A phenylalanine set between a proline and two glycines marks this site on ferrous iron transport protein A from Acidobacteriota. The binder is an antibody Fv, and every structure and binding outcome here is computed, not measured.

Target sequence: MNLYQARSLSLLRISLISGGWGVRRNLNQLGLHVGDEISVVRKAPFGGPLVVDTRGHRVAIGRRLAEKIGVEVLP

Starting design: VH: QVQLVQSGAEVKKPGSSVKVSCKASGGTFSIYTDSWVRQAPGQGLEWMGGITSTLGTTNYAQKFQGRVTITADESTSTAYMELSSLRSEDTAVYYCARVGYDTTNGRVDNDDFEAIWGQGTTVTVSS VL: QSALTQPASVSASPGQSITISCTGTSSNIGGYDYVSWYQQHPGKAPKLLIFDVSERPSGVSHRFSGSKSGNTASLTISGLQAEDEADYYCASQTDDDDVVFGTGTKVTVL

Co-folded model of the target and the binder:
Amino acid sequence: MNLYQARSLSLLRISLISGGWGVRRNLNQLGLHVGDEISVVRKAPFGGPLVVDTRGHRVAIGRRLAEKIGVEVLP
Amino acid sequence: QVQLVQSGAEVKKPGSSVKVSCKASGGTFSIYTDSWVRQAPGQGLEWMGGITSTLGTTNYAQKFQGRVTITADESTSTAYMELSSLRSEDTAVYYCARVGYDTTNGRVDNDDFEAIWGQGTTVTVSS
Amino acid sequence: QSALTQPASVSASPGQSITISCTGTSSNIGGYDYVSWYQQHPGKAPKLLIFDVSERPSGVSHRFSGSKSGNTASLTISGLQAEDEADYYCASQTDDDDVVFGTGTKVTVL
């Protein structure tokens, strides 16, 4: 599933990144990589950005970018 | 505090276009989405589309694809919604709304967000 | 996208609790945790009450609570007060990159 579909407060691992250089550059600037453990903290209405926690830091991610991040739910 | 102020009421003829503005003032958001929602007289709310600040990316409701154009001018902190080929059923109050976060280098400074609505713009389409 | 289904009206006396349903499909409410609720007084812009199914923004009374089960979201207003008389709308993200609103519910305080 992609990050935009993930439930709030689920513990996740980034399993793949789809898309080209622009997507990878944006994620790299946010400090997000395949294998990272993250959780969804906030889901704004109206297609607004979602907020994820990555190792104690919170970053905002837009819907289009979140849809390109594949995730696995961790137990 | 962010405030959204919309342009004034408009009366339009069928087949013409209308462009409504929504100016933000009183604060800053690094990452936000400006959305447009309309409400026909005595009816419910209907989402039309939105524009996200970082990349200027737009999403449009399928119903309005091809008739609506949403843009933003960051230098004036103003979003625009243009609706073309107007019909009488387009008579409504048009609202802009912003959802956003303060960020520093892509990081959220706190986990609160604001959802701020404009006052609404009445558009009347009549022959 | 069809509007989410809400009851047309609900009424109760002050101090009572009411629940407003919002029914969609697996393509919206059932598939996403992006349910929000809005209050609208006559002649006013809508106001966000609930987002992320059950979260309250700062400044919204704890009398408002949200939940969902399957394809149905619910807004509960406890301790009903005269100022709660308004129209209430749910909204959800959809598979089609759209946002869909509910049909709206008029709450009357008797």

HC and LC mark the binder's heavy and light chains. Residues without a prefix, such as that phenylalanine, Phe46, are the target's. Numbering runs sequentially along each chain.

## Step 1

Q: HC Val99 rests against Pro45, while HC Asp112 has no steady target contact. What do HC Val99Leu and HC Asp112Tyr do to predicted binding?

A: Decline. No reliable pose emerges to explain why, and neither swap can be blamed alone. Both are discarded.

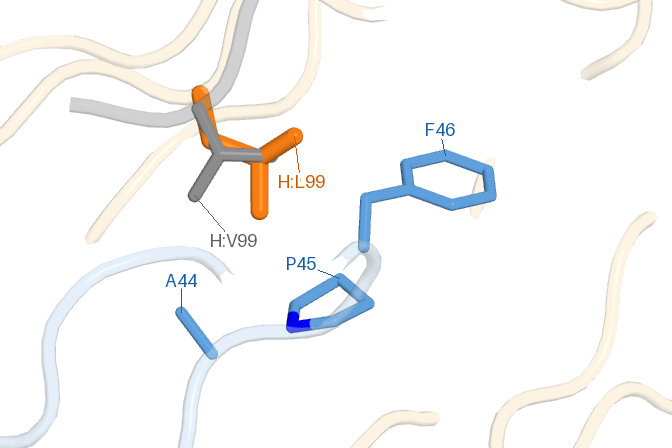
HC Val99Leu is overlaid on the earlier pose near Pro45 and Phe46, with the old side chain gray, the new orange and target residues blue. Only one of the repeated predictions is pictured each time, with dashes for its possible hydrogen bonds; the text counts only contacts that most of the models share.

## Step 2

Q: HC Val108 touches Val51, Arg58 and Ala60, sharing a backbone hydrogen bond with Arg58. HC Phe113 meets Pro45. Would skipping HC Val108Leu with HC Phe113Gln mean missing a better binder?

A: No, drop them; predicted binding declines. Losing an aromatic ring against proline may hurt, but the pose is uncertain and the swaps come together.

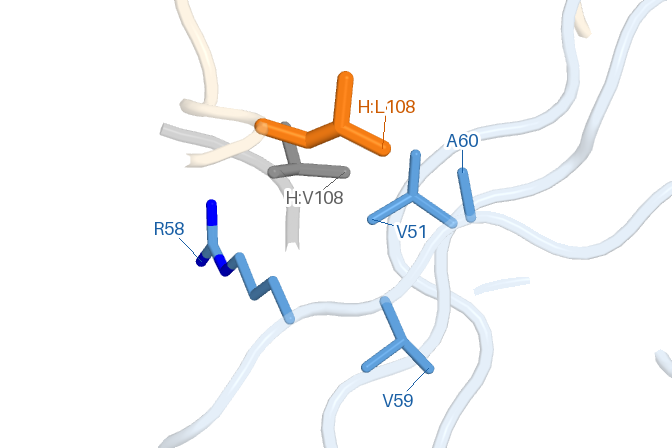
HC Val108Leu is overlaid on the earlier pose beside Val51, Arg58 and Ala60.

## Step 3

Q: HC Ser35 sits against Phe46. True or false: HC Ser35His would boost affinity.

A: False; predicted affinity falls sharply, so serine stays. No dependable pose results, but histidine plausibly crowds the space Phe46 needs.

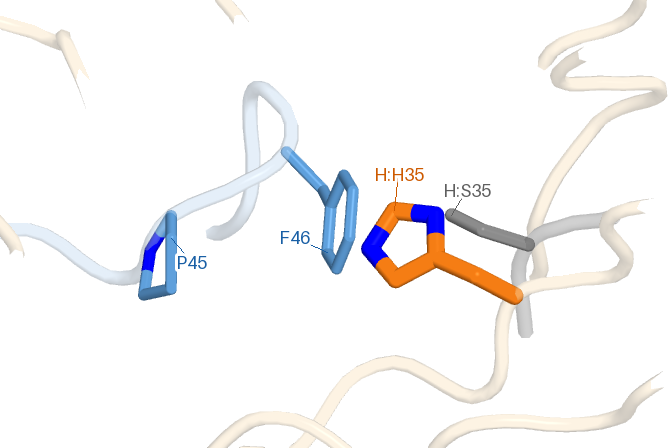
HC Ser35His is shown with Pro45 and Phe46.

## Step 4

Q: LC Tyr34 touches Tyr4 and Lys43. Does LC Tyr34Pro make the association less stable?

A: No, the modelled association becomes more stable, making this the best design so far. Proline keeps the Lys43 contact, while LC Tyr32 gains contact with Gln5 and a backbone hydrogen bond to Lys43. HC Asp111 loses its salt bridges to Arg42 and Arg58. Proline's rigid ring may hold its loop in a shape that outweighs that loss.

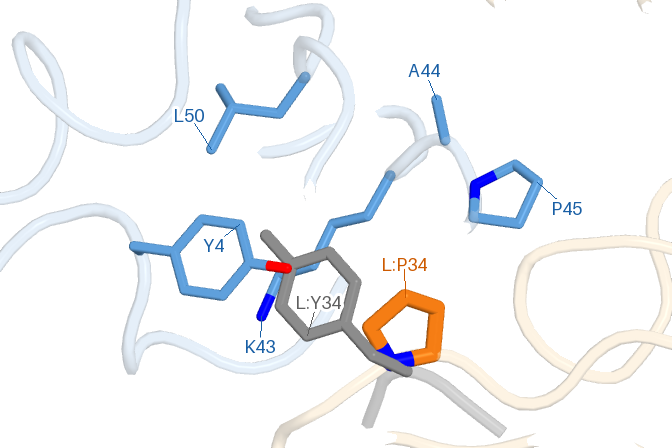
LC Tyr34Pro is shown with Tyr4, Lys43 and Pro45.

## Step 5

Q: HC Leu55 lies against Arg64, and HC Gly100 grazes Pro49. Would HC Leu55Gln with HC Gly100Ala strengthen the grip?

A: No, predicted binding stays roughly where it was, and neither is kept. Glutamine only brushes Asn26, and alanine finds no steady partner. HC Ile31 leaves Ile61 and LC Gln93 loses its hydrogen bond to Tyr4, apparently at little cost.

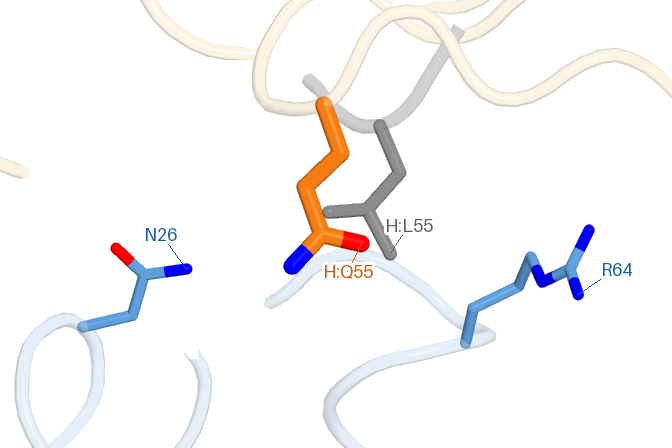
HC Leu55Gln is shown with Asn26 and Arg64.

## Step 6

Q: LC Gly31 makes no lasting target contact. Is the LC Gly31Ala variant a stronger binder?

A: No, it is predicted to bind about as well, so glycine stays. Alanine also lacks a partner. LC Tyr32 loses its Gln5 and Lys43 contacts, suggesting that these alone do not explain the gain in step 4.

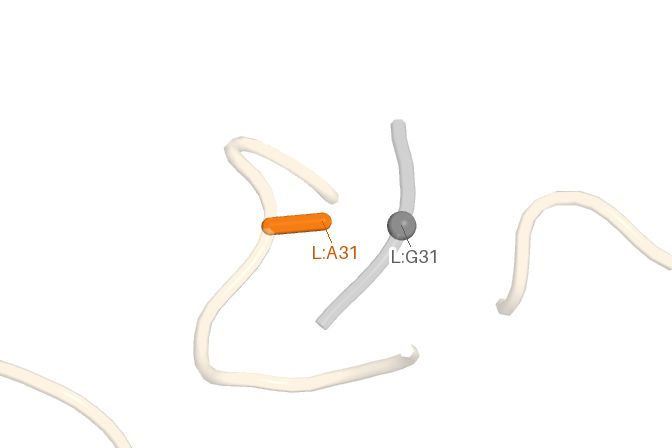
LC Gly31Ala is shown with no target residue close enough to draw.

## Step 7

Q: LC Tyr32 touches Tyr4 and Gln5 and makes a backbone hydrogen bond to Lys43. What is the predicted effect of LC Tyr32Ile on binding?

A: None, or nearly so, and tyrosine stays. Isoleucine holds only Gln5, but HC Asn59 gains a hydrogen bond to Arg64 and HC Asp111 regains its Arg42 salt bridge, perhaps compensating.

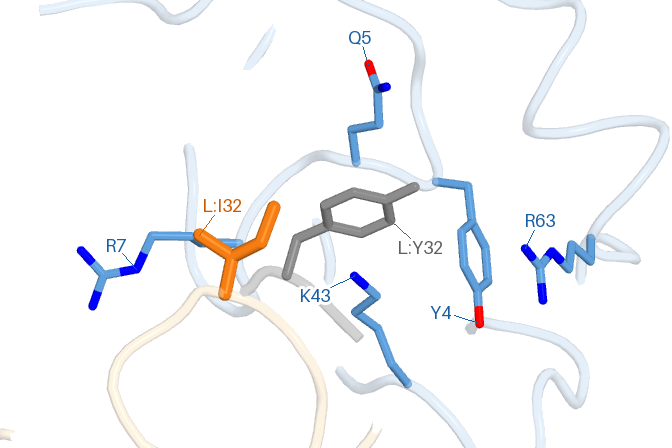
LC Tyr32Ile is shown with Tyr4, Gln5 and Lys43.

## Step 8

Q: HC Tyr101 touches Pro49, Val51 and Ala60. HC Val108 lies along Val51, Arg58, Val59 and Ala60, bonded to Arg58 backbone to backbone. Would skipping HC Tyr101Glu with HC Val108Leu mean missing a better binder?

A: Yes, keep them; predicted binding improves, giving the best design so far. The pose shifts: glutamate forms salt bridges with Arg42 and Arg58, while leucine touches only Arg58. HC Ile31 moves onto Val51, HC Thr52 onto Pro49 and HC Thr54 onto Ala60. Pairing a negative charge with two arginines is a plausible reason, though neither swap is tested alone.

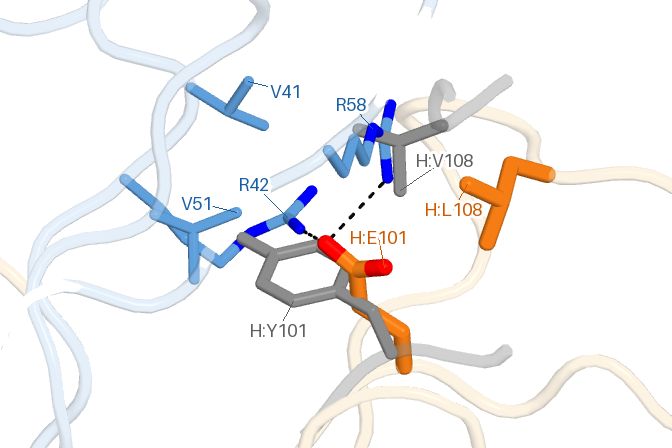
HC Tyr101Glu and HC Val108Leu appear with Arg42, Val51 and Arg58, the old binder overlaid on the new pose.

## Step 9

Q: LC Val99 presses against Phe46. True or false: LC Val99Ala would raise affinity.

A: False; computed affinity goes down, and valine stays. Alanine still reaches Phe46 but probably covers less of its ring. Hydrogen bonds from LC Gln93 to Gly47 and LC Thr94 to Arg63 also disappear, although LC Asp97 gains a salt bridge to Arg63.

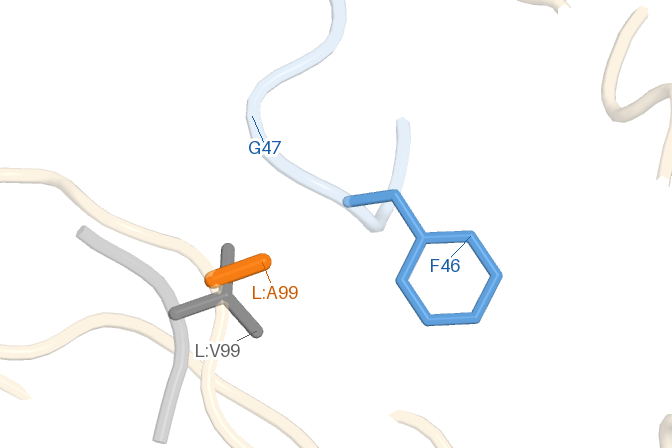
LC Val99Ala is shown with Phe46 and Gly47.

## Step 10

Q: HC Val99 now touches Pro45 and Phe46. Does HC Val99Ile make the association less stable?

A: No, predicted stability is about the same, and valine remains. Isoleucine keeps both partners, while some contacts elsewhere lapse. Like valine, it branches close to the backbone, which may explain the tolerance.

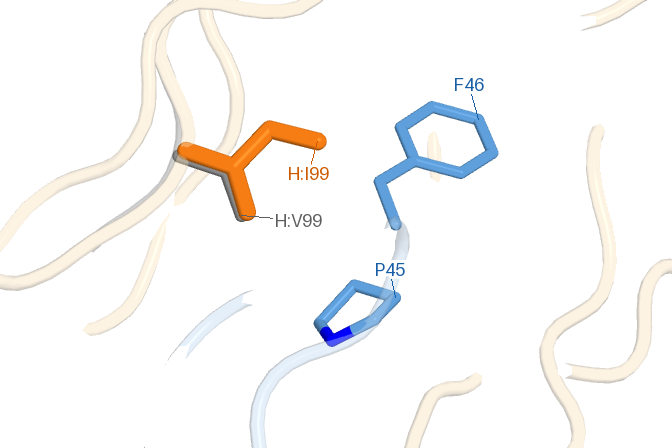
HC Val99Ile is shown with Pro45 and Phe46.

## Step 11

Q: HC Thr52 rests on Pro49. Would HC Thr52Gln strengthen the grip?

A: No, it greatly weakens the modelled grip and is discarded. Glutamine finds no steady contact, HC Thr54 leaves Ala60, and HC Leu55 leaves both Pro49 and Ala60. The longer polar side chain may keep this loop from lying snugly against the target.

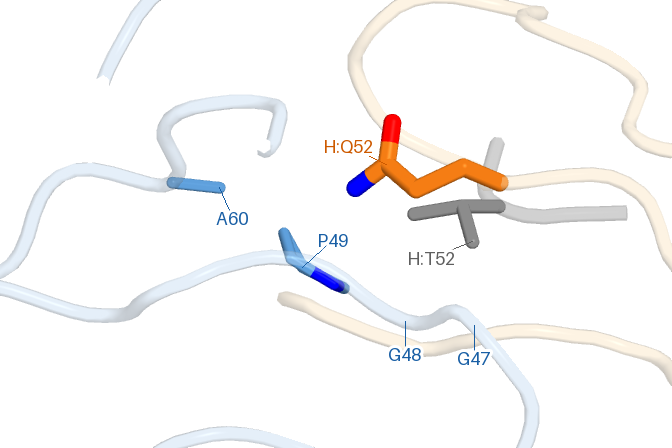
HC Thr52Gln is shown with Gly48, Pro49 and Ala60.

## Step 12

Q: LC Asp52 lies against Lys43, hydrogen-bonding to its backbone and to Ser8. LC Asp97 forms a salt bridge with Arg64. Do LC Asp52Asn and LC Asp97Tyr make a stronger binder?

A: No, it is predicted to be much weaker, so both aspartates stay. Asparagine merely skims Ser8, Arg42 and Lys43. Tyrosine touches Arg63, Arg64 and Glu67, hydrogen-bonding to the last. Removing two negative charges from a binder facing so many positive ones probably hurts, though each swap's share is unknown.

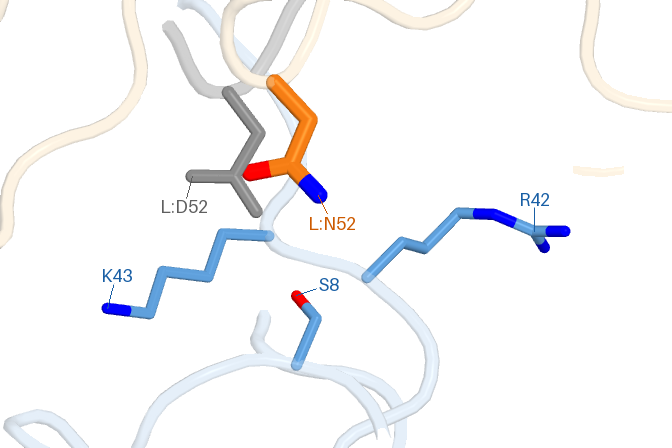
LC Asp52Asn is shown with Ser8, Arg42 and Lys43.

## Step 13

Q: LC Pro34 touches Lys43. LC Asp95 makes a salt bridge with Arg63 and a backbone hydrogen bond to Arg64. What do LC Pro34Tyr and LC Asp95Asn do to predicted binding?

A: Decline. The drop is large, and neither is kept. Tyrosine touches Tyr4 and Lys43 and bonds to the Tyr4 backbone, but asparagine holds neither arginine. Undoing the proline from step 4 and losing a charge pair may both contribute.

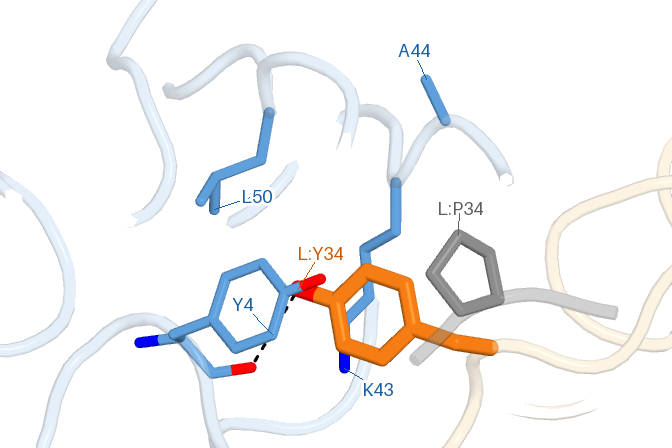
LC Pro34Tyr is shown with Tyr4, Lys43 and Ala44.

## Step 14

Q: LC Gln93 hydrogen-bonds to the Gly47 backbone. Would skipping LC Gln93Asp mean missing a better binder?

A: Yes, keep it; it is predicted to bind better and becomes the best design so far. Aspartate nestles against Pro45 and Phe46 and hydrogen-bonds to the backbones of Phe46 and Gly47. Its short side chain likely places the carboxylate well for accepting bonds from the loop's NH groups.

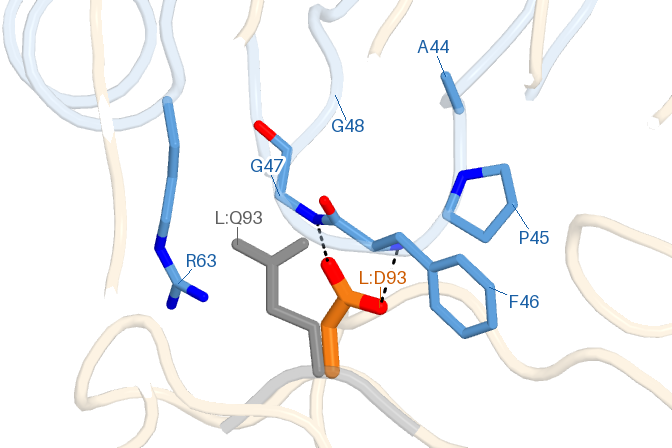
LC Gln93Asp is shown with Pro45, Phe46 and Gly47.

## Step 15

Q: LC Asp52 hydrogen-bonds to Ser8 and touches Lys43. True or false: LC Asp52Leu would boost affinity.

A: False; predicted affinity drops steeply, so aspartate stays. Leucine touches Arg42 and Lys43 but offers neither a hydrogen bond nor a charge. Together with the asparagine in step 12, this suggests that the position favors a carboxylate.

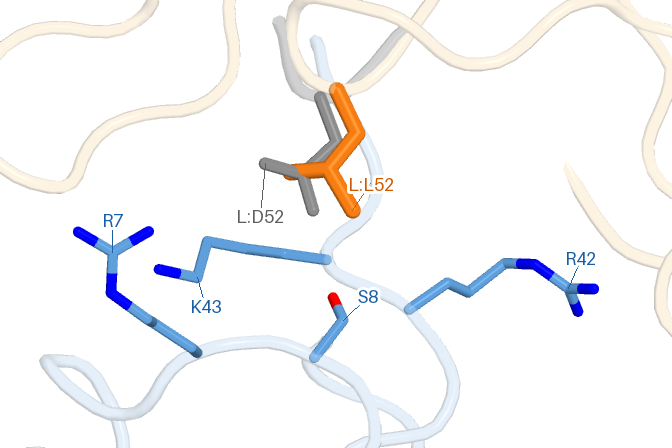
LC Asp52Leu is shown with Ser8, Arg42 and Lys43.

## What the target wants

The best design overall carries HC Tyr101Glu, HC Val108Leu, LC Tyr34Pro and LC Gln93Asp. It is predicted to bind far better than the start, with a confidently modelled interface.

Final design: VH: QVQLVQSGAEVKKPGSSVKVSCKASGGTFSIYTDSWVRQAPGQGLEWMGGITSTLGTTNYAQKFQGRVTITADESTSTAYMELSSLRSEDTAVYYCARVGEDTTNGRLDNDDFEAIWGQGTTVTVSS VL: QSALTQPASVSASPGQSITISCTGTSSNIGGYDPVSWYQQHPGKAPKLLIFDVSERPSGVSHRFSGSKSGNTASLTISGLQAEDEADYYCASDTDDDDVVFGTGTKVTVL

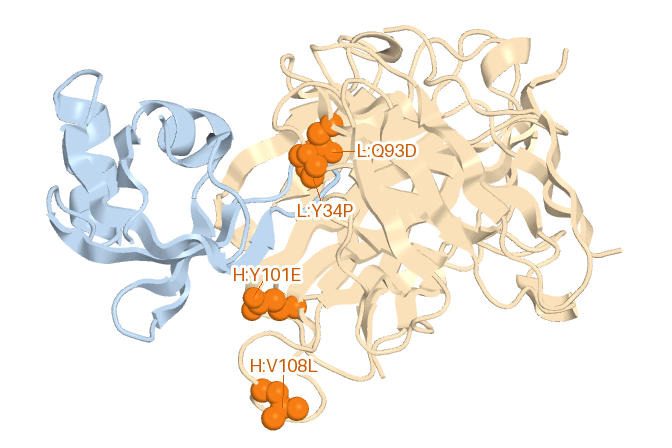
The final complex shows the target in pale blue and the binder in pale orange, with changed side chains as orange spheres.

The predictions favor a close-fitting pocket for Phe46, lined by aromatic HC Trp47, LC Tyr38 and LC Phe101. It works best with small HC Ser35, valine or isoleucine at HC 99, and valine at LC 99, while LC Asp93 holds the target loop's backbone. Nearby, they favor rigid LC Pro34 and compact HC Thr52, with HC Ile31 and HC Leu55 covering Pro49 and Ala60.

Around this core, they favor acidic side chains: HC Glu101 for Arg42 and Arg58, LC Asp52 for Ser8 and Lys43, and LC Asp95 and LC Asp97 for Arg63 and Arg64. Of these, only LC Asp52 is tested alone. They argue against crowding or hollowing the Phe46 pocket, lengthening HC 52, and neutralizing the acids that face the target's positive rim.